# Substitutions in a nanobody directed at a lipoate–protein ligase

The surface covered by the starting nanobody comprised several strands of a Chloroflexota lipoate–protein ligase, an adjoining loop and part of a helix, mixing hydrophobic and charged side chains. All structures and binding outcomes here were predicted from modelled interfaces, not measured.

Target sequence, possibly a single domain: MKTATLTRKIPGGKLVRLDLTYSDHIESAKITGDFFLHPEDTLEALVAVIQGTALPINPTALTAKLEQVLADNNAQLIGASPADLVAILQEALT

Starting nanobody: QVQLQQSGGGLVQAGGSLRLSCAASGRTISTRLIGWFRQAPGKEREFVGGIMGIEGTTTYADSVRGRFTISRDDAKATVYLQMNSLKPEDTAVYYCATTGFDDDDPDTGYRPIWGQGTQVTVSS

Co-folded model of the target and the binder:
């Protein structure tokens, strides 16, 4: 069981932080930062998709899944994008 | 701890204008995401627009684009929502919000810190 913490500044001055535990897949994930997610409950659905993702991640497939979660919840992510989150996840896991 | 104090609002006729203010205390706002949301009776709260970064980049919901403008006065730690060409559909309680995220406290979450809300009523 390994851990990773990564904070990254996305263009425009936004910060996103990931706190992960992982093995051959992502066991737990916490996402925080300078972004809005509305409705706020959507974060649990995003985390549920990230948790259980096998390593190495497929960035295109994971981005699409996160985009689908936003669509299914009629959710808006402001200050960051699903692609941004996946890029930071990849960086944290290498 | 950031606290947000709202002011402005009230009753205005359709086609009119109002300016809402959101004053922050406890932290500078020049690098933070500050957003405006609104909630009409019986509806879910919805995003209206926001301002972020030292450049002051703004974004708006489609329903208000071209009519609402967000600006920021860093010296007063205040964000403004200028609402023009108001329609009865704009009637709602308006909330400003900022993120709770704090580099100095790694246990802070993404959850917003909300202002107290201000009523805007647009009559036809």
């Amino acid at each position: 069981m390994k851990t990773a913490t990564l904070t990254r500044k996305i263009p425009g001055g936004k910060l996103v932080r990931l706190d992960l535990t992982y093995s051959d897949h992502i066991e737990s994930a916490k996402i925080t930062g300078d972004f809005f997610l509305h409705p706020e409950d959507t974060l649990e659905a995003l985390v549920a998709v990230i948790q259980g993702t096998a390593l190495p991640i497929n960035p295109t497939a994971l981005t699409a899944k996160l985009e689908q979660v936003l669509a299914d919840n009629n959710a808006q992510l402001i200050g960051a994008s699903p692609a941004d989150l996946v890029a930071i996840l990849q960086e944290a896991l290498t | 701890q950031v606290q947000l104090q709202q002011s402005g609002g009230g009753l205005v006729q359709a086609g009119g204008s109002l300016r809402l203010s959101c004053a922050a205390s406890g932290r500078t706002i020049s690098t933070r995401l500050i957003g405006w949301f609104r909630q009409a009776p019986g509806k879910e709260r919805e995003f209206v627009g926001g301002i972020m970064g030292i450049e002051g980049t703004t974004t708006y919901a489609d329903s208000v684009r071209g009519r609402f403008t967000i600006s920021r006065d860093d010296a007063k730690a205040t964000v403004y929502l200028q609402m023009n060409s108001l329609k009865p559909e704009d009637t709602a309680v308006y909330y400003c919000a900022t993120t709770g995220f704090d580099d100095d406290d790694p246990d802070t979450g993404y959850r917003p810190i909300w202002g107290q809300g201000t009523q805007v009523t647009v009559s036809s």

Numbering runs sequentially along each chain rather than following an antibody scheme. Substitutions were made in the nanobody, and each trial was compared with the parent sequence, the best design up to that point.

## Trial 1: glycine 109 to threonine

Changing glycine 109 to threonine in CDR3 increased predicted affinity, and the variant became the parent sequence. Glycine had grazed target Thr32, while threonine also brushed target Lys30. Such light contact explained little, although replacing a flexible glycine may have steadied the loop.

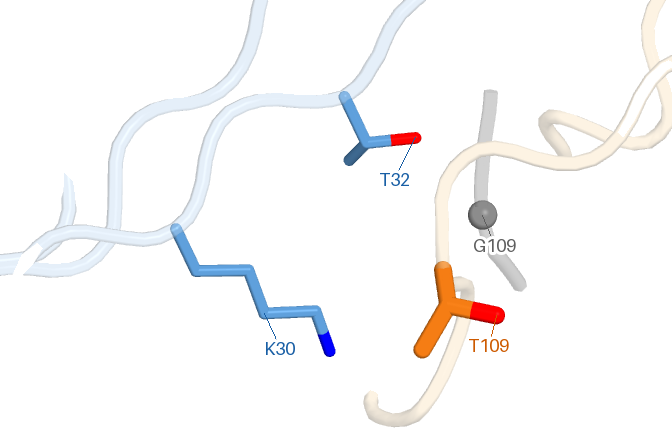
Glycine 109 to threonine near target Lys30 and Thr32, with the old side chain gray, the new one orange and target residues blue. Only one of the repeated predictions is pictured each time, with dashes for its possible hydrogen bonds; the description keeps to bonds found in a majority of the models.

## Trial 2: leucine 33 to glutamine, methionine 52 to tryptophan

With leucine 33 to glutamine in CDR1 and methionine 52 to tryptophan in CDR2, computed binding went up, and both were kept. Leucine had contacted target Asp34, Phe35, Phe36 and Ile78, whereas glutamine touched only Asp34. Tryptophan retained methionine's contact with target Lys14, reached Phe36 and Ile78, and hydrogen-bonded to the Asp34 backbone. Its large ring may have taken over hydrophobic surface vacated by leucine, but the two contributions could not be separated.

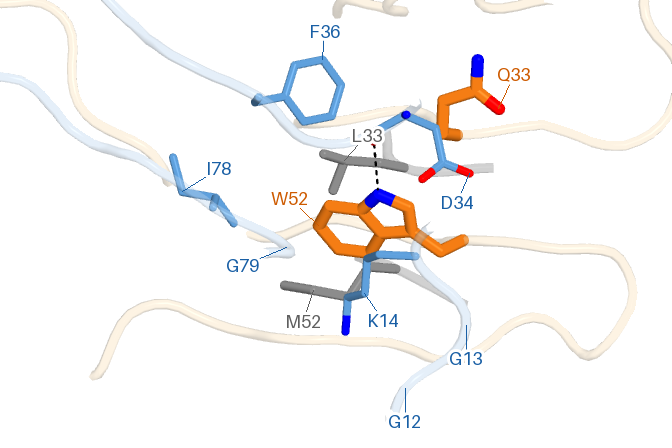
Leucine 33 to glutamine and methionine 52 to tryptophan, with target Lys14, Asp34, Phe36 and Ile78.

## Trial 3: proline 112 to isoleucine

Proline 112 to isoleucine, in CDR3, scored above the parent sequence and was carried forward. Proline had rested against target Glu40. Isoleucine added contact with target Phe36 and a backbone hydrogen bond to Glu40. The gain plausibly reflected both its hydrophobic side chain and the backbone NH that proline lacks.

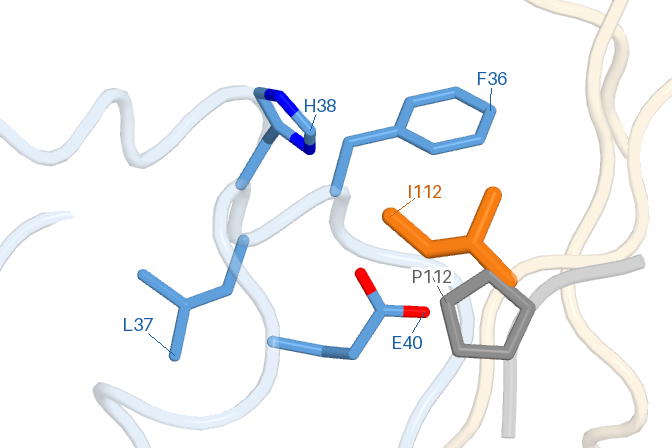
Proline 112 to isoleucine beside target Phe36, Leu37, His38 and Glu40.

## Trial 4: proline 106 to leucine, tyrosine 110 to tryptophan

Predicted affinity was essentially unchanged by proline 106 to leucine with tyrosine 110 to tryptophan, so neither CDR3 substitution was kept. Leucine lost proline's faint contacts with target Arg17 and Lys30. Tryptophan covered tyrosine's site (target Thr32, Phe35, Leu37, Glu40 and Leu43) and added Phe36, but hydrogen-bonded only to the Phe35 backbone, losing the bond to Leu37. Gains and losses may have cancelled.

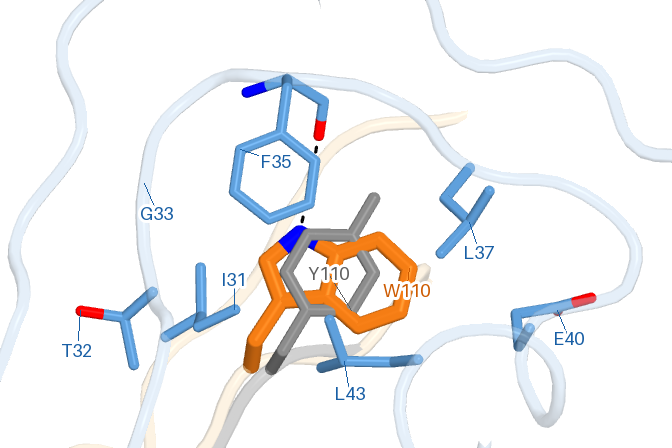
Tyrosine 110 to tryptophan among target Thr32, Phe35, Leu37, Glu40 and Leu43.

## Trial 5: threonine 108 to aspartate

Threonine 108 to aspartate, in CDR3, scored level with the parent sequence and was not adopted. Both residues hydrogen-bonded to target Lys30 through the backbone, which probably made the side chain unimportant. The added negative charge formed no salt bridge with the lysine.

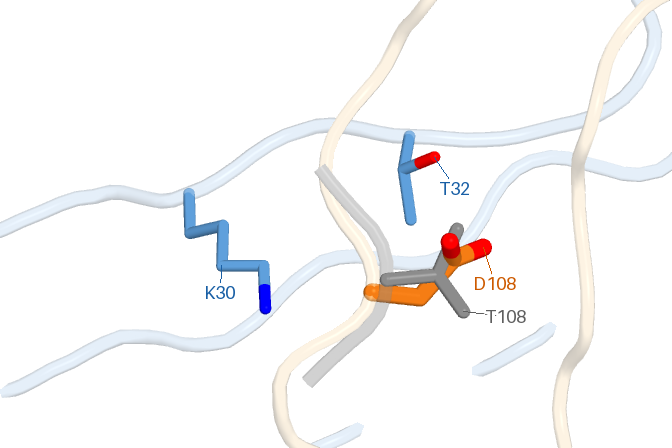
Threonine 108 to aspartate near target Lys30 and Thr32.

## Trial 6: isoleucine 112 to alanine

Computed binding went down sharply with isoleucine 112 to alanine, which was discarded. The backbone hydrogen bond to target Glu40 survived, but packing against Phe36 and Glu40 disappeared, as did the bond from nanobody Trp52 to target Asp34. The backbone bond alone was evidently insufficient, suggesting that side-chain bulk mattered.

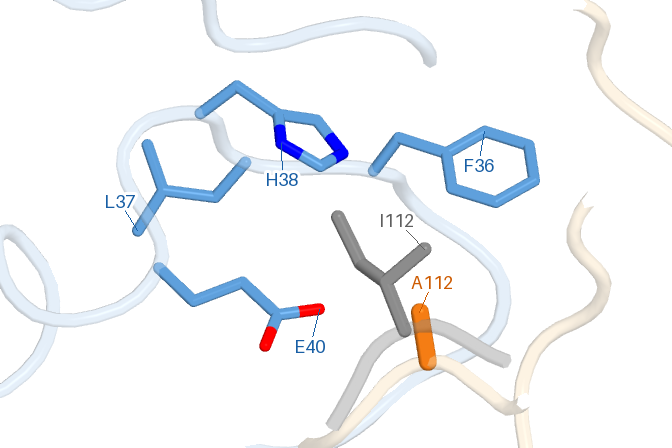
Isoleucine 112 to alanine beside target Phe36 and Glu40.

## Trial 7: phenylalanine 101 to leucine, isoleucine 112 to lysine

Combining phenylalanine 101 to leucine with isoleucine 112 to lysine, both in CDR3, greatly decreased predicted affinity, and the pair was dropped. Phenylalanine had lain across target Leu15, Arg17, Thr32, Gly33 and Asp34, and isoleucine against Phe36 and Glu40. The variant could not be placed reliably on the target. Either the missing ring or the new charge could have been responsible.

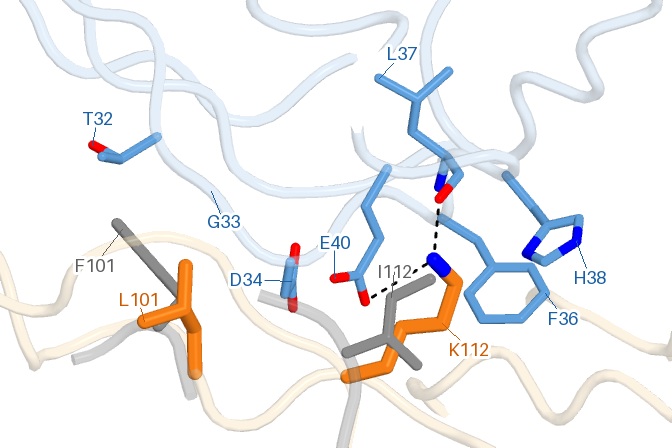
Phenylalanine 101 to leucine and isoleucine 112 to lysine, with target Thr32, Gly33, Asp34, Phe36 and Glu40.

## Trial 8: isoleucine 112 to leucine

Isoleucine 112 to leucine left computed binding about the same, and isoleucine stayed. Leucine preserved the contacts with target Phe36 and Glu40, including the backbone hydrogen bond, and also reached His38. Aliphatic bulk seemed to matter more than the position of the branch.

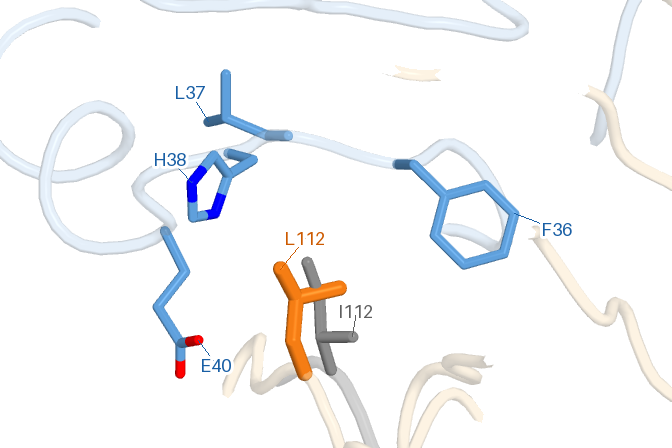
Isoleucine 112 to leucine beside target Phe36, His38 and Glu40.

## Trial 9: glycine 35 to isoleucine

In CDR1, glycine 35 to isoleucine scored far below the parent sequence and was set aside. Isoleucine pressed against target Phe36, which glycine had only skimmed. However, nanobody Arg45 and Phe47 lost their backbone hydrogen bonds to target Gln76, and nanobody Trp52 its bond to target Asp34. The added bulk may have wedged the surfaces apart.

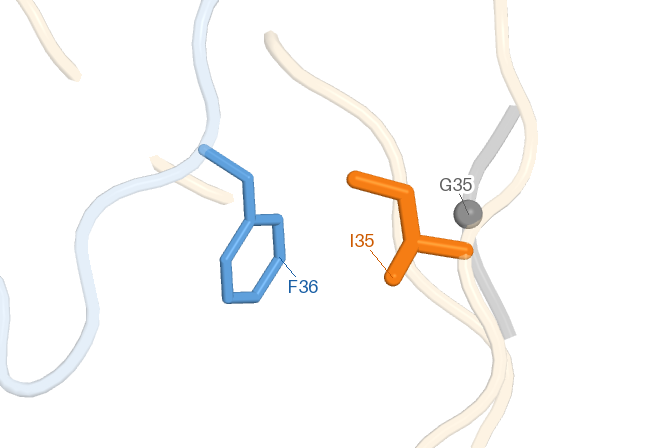
Glycine 35 to isoleucine facing target Phe36.

## Trial 10: tryptophan 52 to aspartate

Predicted affinity increased with tryptophan 52 to aspartate, which entered the parent sequence. Aspartate gave up the ring's contacts with target Lys14, Asp34, Phe36 and Ile78 and lay against Gly12. Meanwhile, nanobody Arg32 and Ile51 gained backbone hydrogen bonds to target Lys14, and nanobody Asp103 formed a salt bridge with target Arg17. The smaller, acidic residue may have let the loops settle against this basic strand.

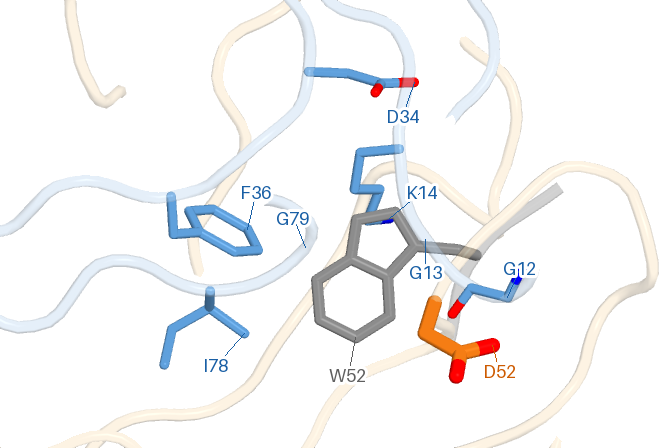
Tryptophan 52 to aspartate, with target Gly12, Lys14, Asp34, Phe36 and Ile78.

## Trial 11: glycine 35 to arginine, isoleucine 112 to leucine

Glycine 35 to arginine together with isoleucine 112 to leucine sent computed binding far down, and neither was retained. No dependable binding geometry emerged. Because leucine 112 had been tolerated in an earlier parent sequence, the likelier cause was arginine crowding target Phe36 where glycine had left room.

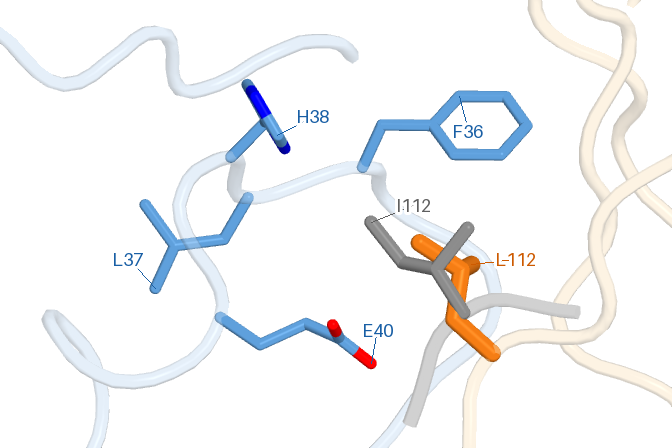
Isoleucine 112 to leucine near target Phe36 and Glu40, with the variant laid onto the earlier design's pose.

## Trial 12: glutamine 33 to leucine, threonine 99 to serine

A large decrease in predicted affinity followed glutamine 33 to leucine with threonine 99 to serine, and the parent sequence stood. Leucine exchanged glutamine's contact with target Asp34 for Lys14, Phe35, Phe36 and Ile78. Serine, in CDR3, kept threonine's contact with target Asp34 and its hydrogen bond to the Gly33 backbone. Nanobody Arg32 and Ile51 lost their bonds to target Lys14, Arg32 pairing with target Asp34 instead, which suggested a costly loop rearrangement.

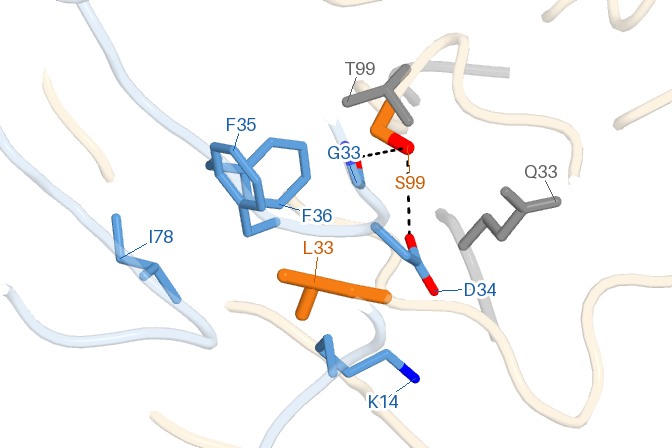
Glutamine 33 to leucine and threonine 99 to serine, with target Lys14, Gly33, Asp34, Phe36 and Ile78.

## Trial 13: threonine 109 to proline

Threonine 109 to proline scored below the parent sequence and was not kept. Light contacts with target Lys30 and Thr32 vanished, along with hydrogen bonds from nanobody Arg32 and Ile51 to target Lys14 and from nanobody Thr99 to target Gly33. Proline's constrained backbone may have distorted CDR3 and shifted the binder.

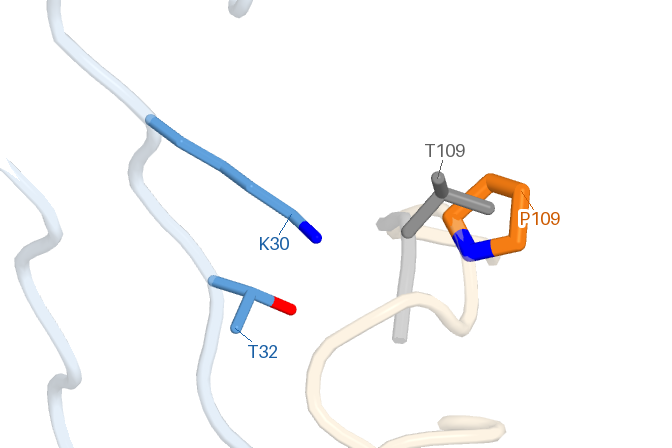
Threonine 109 to proline near target Lys30 and Thr32.

## Trial 14: aspartate 105 to glycine

Computed binding went down for aspartate 105 to glycine in CDR3, so aspartate remained. It had only grazed target Arg17, and glycine made no persistent contact. Nanobody Asp52 gained a salt bridge with target Lys14, but the backbone hydrogen bonds involving target Lys14 and Gly33 again disappeared. A looser loop or weaker attraction to Arg17 could have contributed.

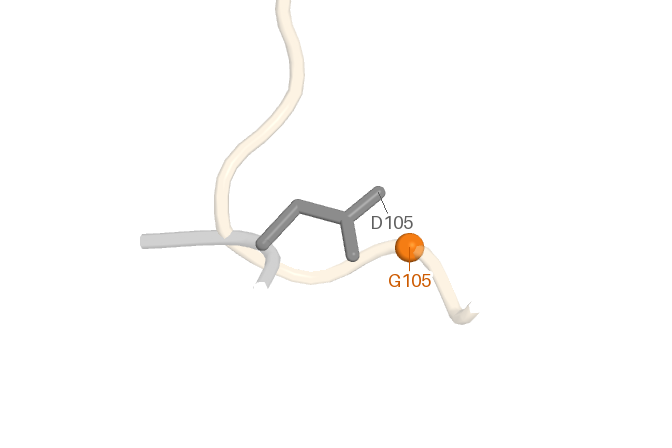
Aspartate 105 to glycine, with the old binder laid onto the new pose and no target residue close enough to draw.

## Trial 15: threonine 109 to glutamine

Threonine 109 to glutamine made no appreciable difference to predicted affinity and was not carried forward. Glutamine brushed target Lys30 and Thr32 just as threonine had, consistent with a peripheral position that accepted a longer polar side chain.

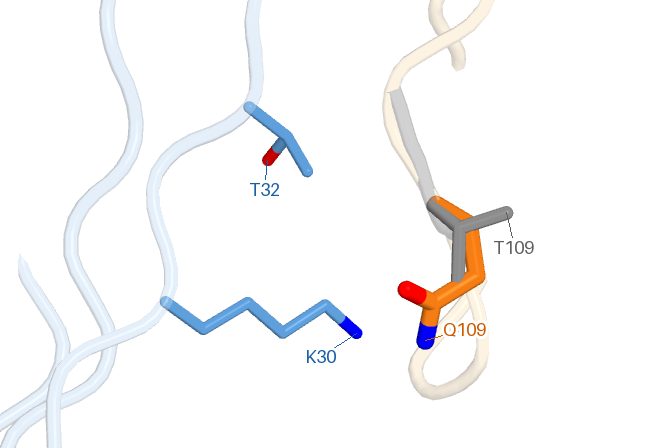
Threonine 109 to glutamine near target Lys30 and Thr32.

## Trial 16: isoleucine 54 to aspartate, phenylalanine 101 to leucine

The variant carrying isoleucine 54 to aspartate and phenylalanine 101 to leucine scored far below the parent sequence and was discarded. In CDR2, isoleucine had leaned against target Lys9, but aspartate found no stable partner despite its complementary charge. Leucine retained target Leu15 and Gly33 while losing Arg17, Thr32 and Asp34. Reduced packing at either position could have explained the decline.

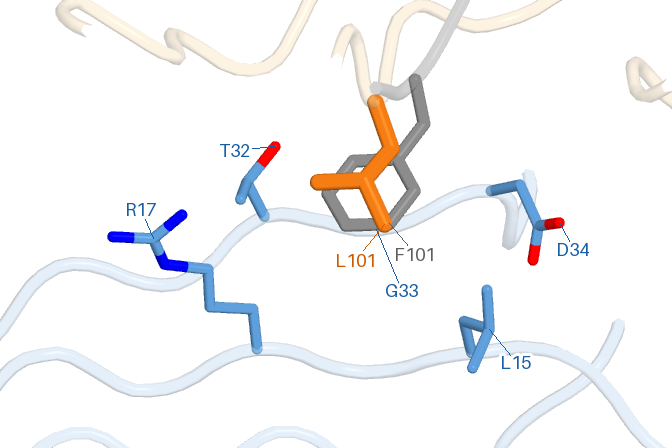
Phenylalanine 101 to leucine, with target Leu15, Arg17, Thr32, Gly33 and Asp34.

## Trial 17: arginine 32 to tyrosine, isoleucine 112 to histidine

When arginine 32 to tyrosine in CDR1 accompanied isoleucine 112 to histidine, predicted affinity decreased steeply, and both were dropped. Tyrosine lost arginine's backbone hydrogen bond to target Lys14 and made no lasting contact. Histidine maintained the interactions with target Glu40, touched Phe36 and bonded to the Leu37 backbone. These contacts hinted at disruption around Lys14, although neither substitution was tested alone.

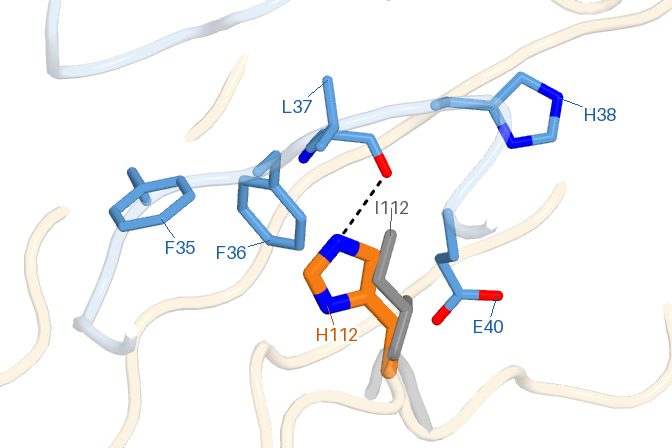
Isoleucine 112 to histidine beside target Phe36, Leu37 and Glu40.

## Trial 18: threonine 109 to glutamate

Computed binding held steady with threonine 109 to glutamate, and threonine was retained. Glutamate lost the faint contacts with target Lys30 and Thr32 and did not pair with the lysine, suggesting that those contacts contributed little.

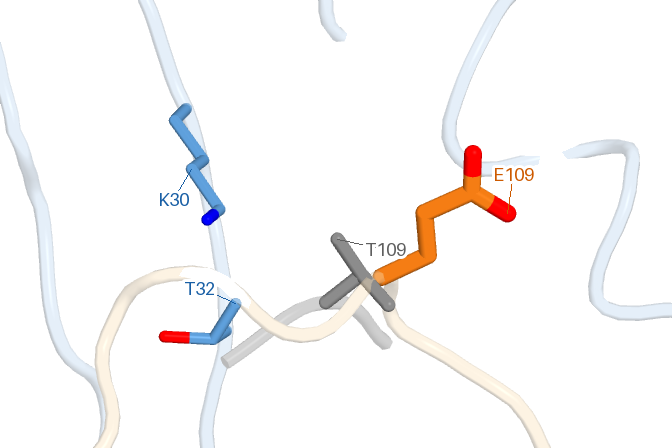
Threonine 109 to glutamate near target Lys30 and Thr32.

## Trial 19: glutamine 33 to leucine

On its own, glutamine 33 to leucine decreased predicted affinity and was not adopted. Leucine added contacts with target Phe35 and Phe36 and a backbone hydrogen bond to Asp34, yet the backbone bonds involving target Lys14 and Gly33 were lost. Local packing apparently came at the expense of the wider interface. The larger decline in trial 12 suggested that serine 99 had imposed a further cost there.

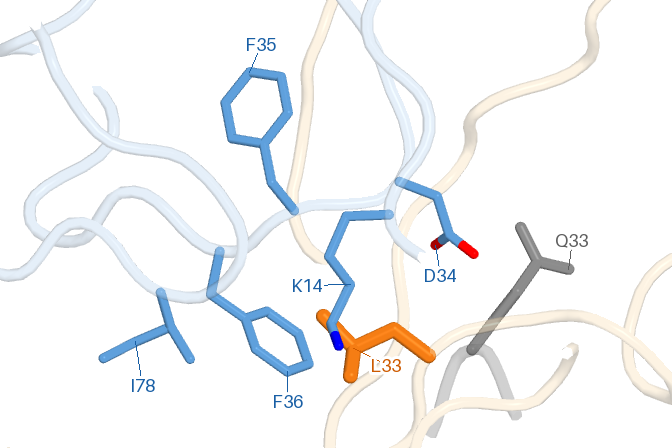
Glutamine 33 to leucine, with target Lys14, Asp34, Phe35, Phe36 and Ile78.

## The final design and the target's preferences

The best design, from trial 10, scored far above the starting nanobody and had a confidently modelled interface. It carried leucine 33 to glutamine, methionine 52 to aspartate, proline 112 to isoleucine and glycine 109 to threonine.

Final nanobody: QVQLQQSGGGLVQAGGSLRLSCAASGRTISTRQIGWFRQAPGKEREFVGGIDGIEGTTTYADSVRGRFTISRDDAKATVYLQMNSLKPEDTAVYYCATTGFDDDDPDTTYRIIWGQGTQVTVSS

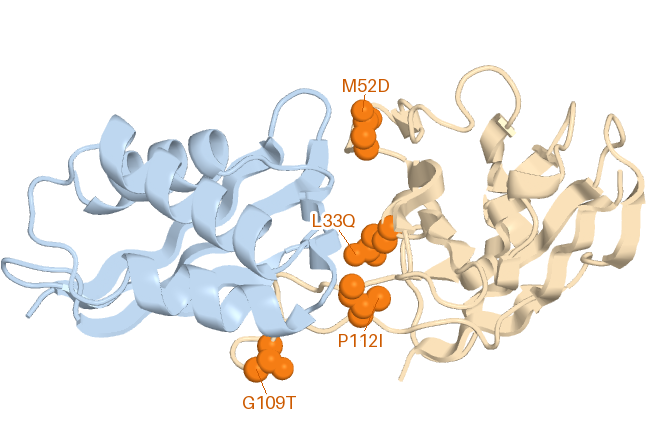
The final complex, with the target pale blue, the binder pale orange and side chains that differ from the start shown as orange spheres.

The predictions favored an interface built around aromatic CDR3 residues: nanobody Phe101 across target Leu15, Arg17 and Thr32 to Asp34, and nanobody Tyr110 against target Phe35, Leu37 and Leu43, although neither was varied alone. Nanobody Asp103 paired with target Arg17, while framework Phe37, Arg45 and Phe47 covered target Phe36, His38, Gln76 and Ile78.

Within the nanobody, the predictions favored a bulky aliphatic residue at 112 beside target Glu40, aspartate over tryptophan at 52 and, alongside that aspartate, glutamine over leucine at 33. Glycine at 35 and aspartate at 105 were best left in place, whereas 108 and 109 tolerated polar or acidic side chains. The models disfavored alanine at 112, glycine or proline at 109, bulk at 35 against target Phe36, and substitutions that gained local contacts while sacrificing the backbone hydrogen bonds to target Lys14.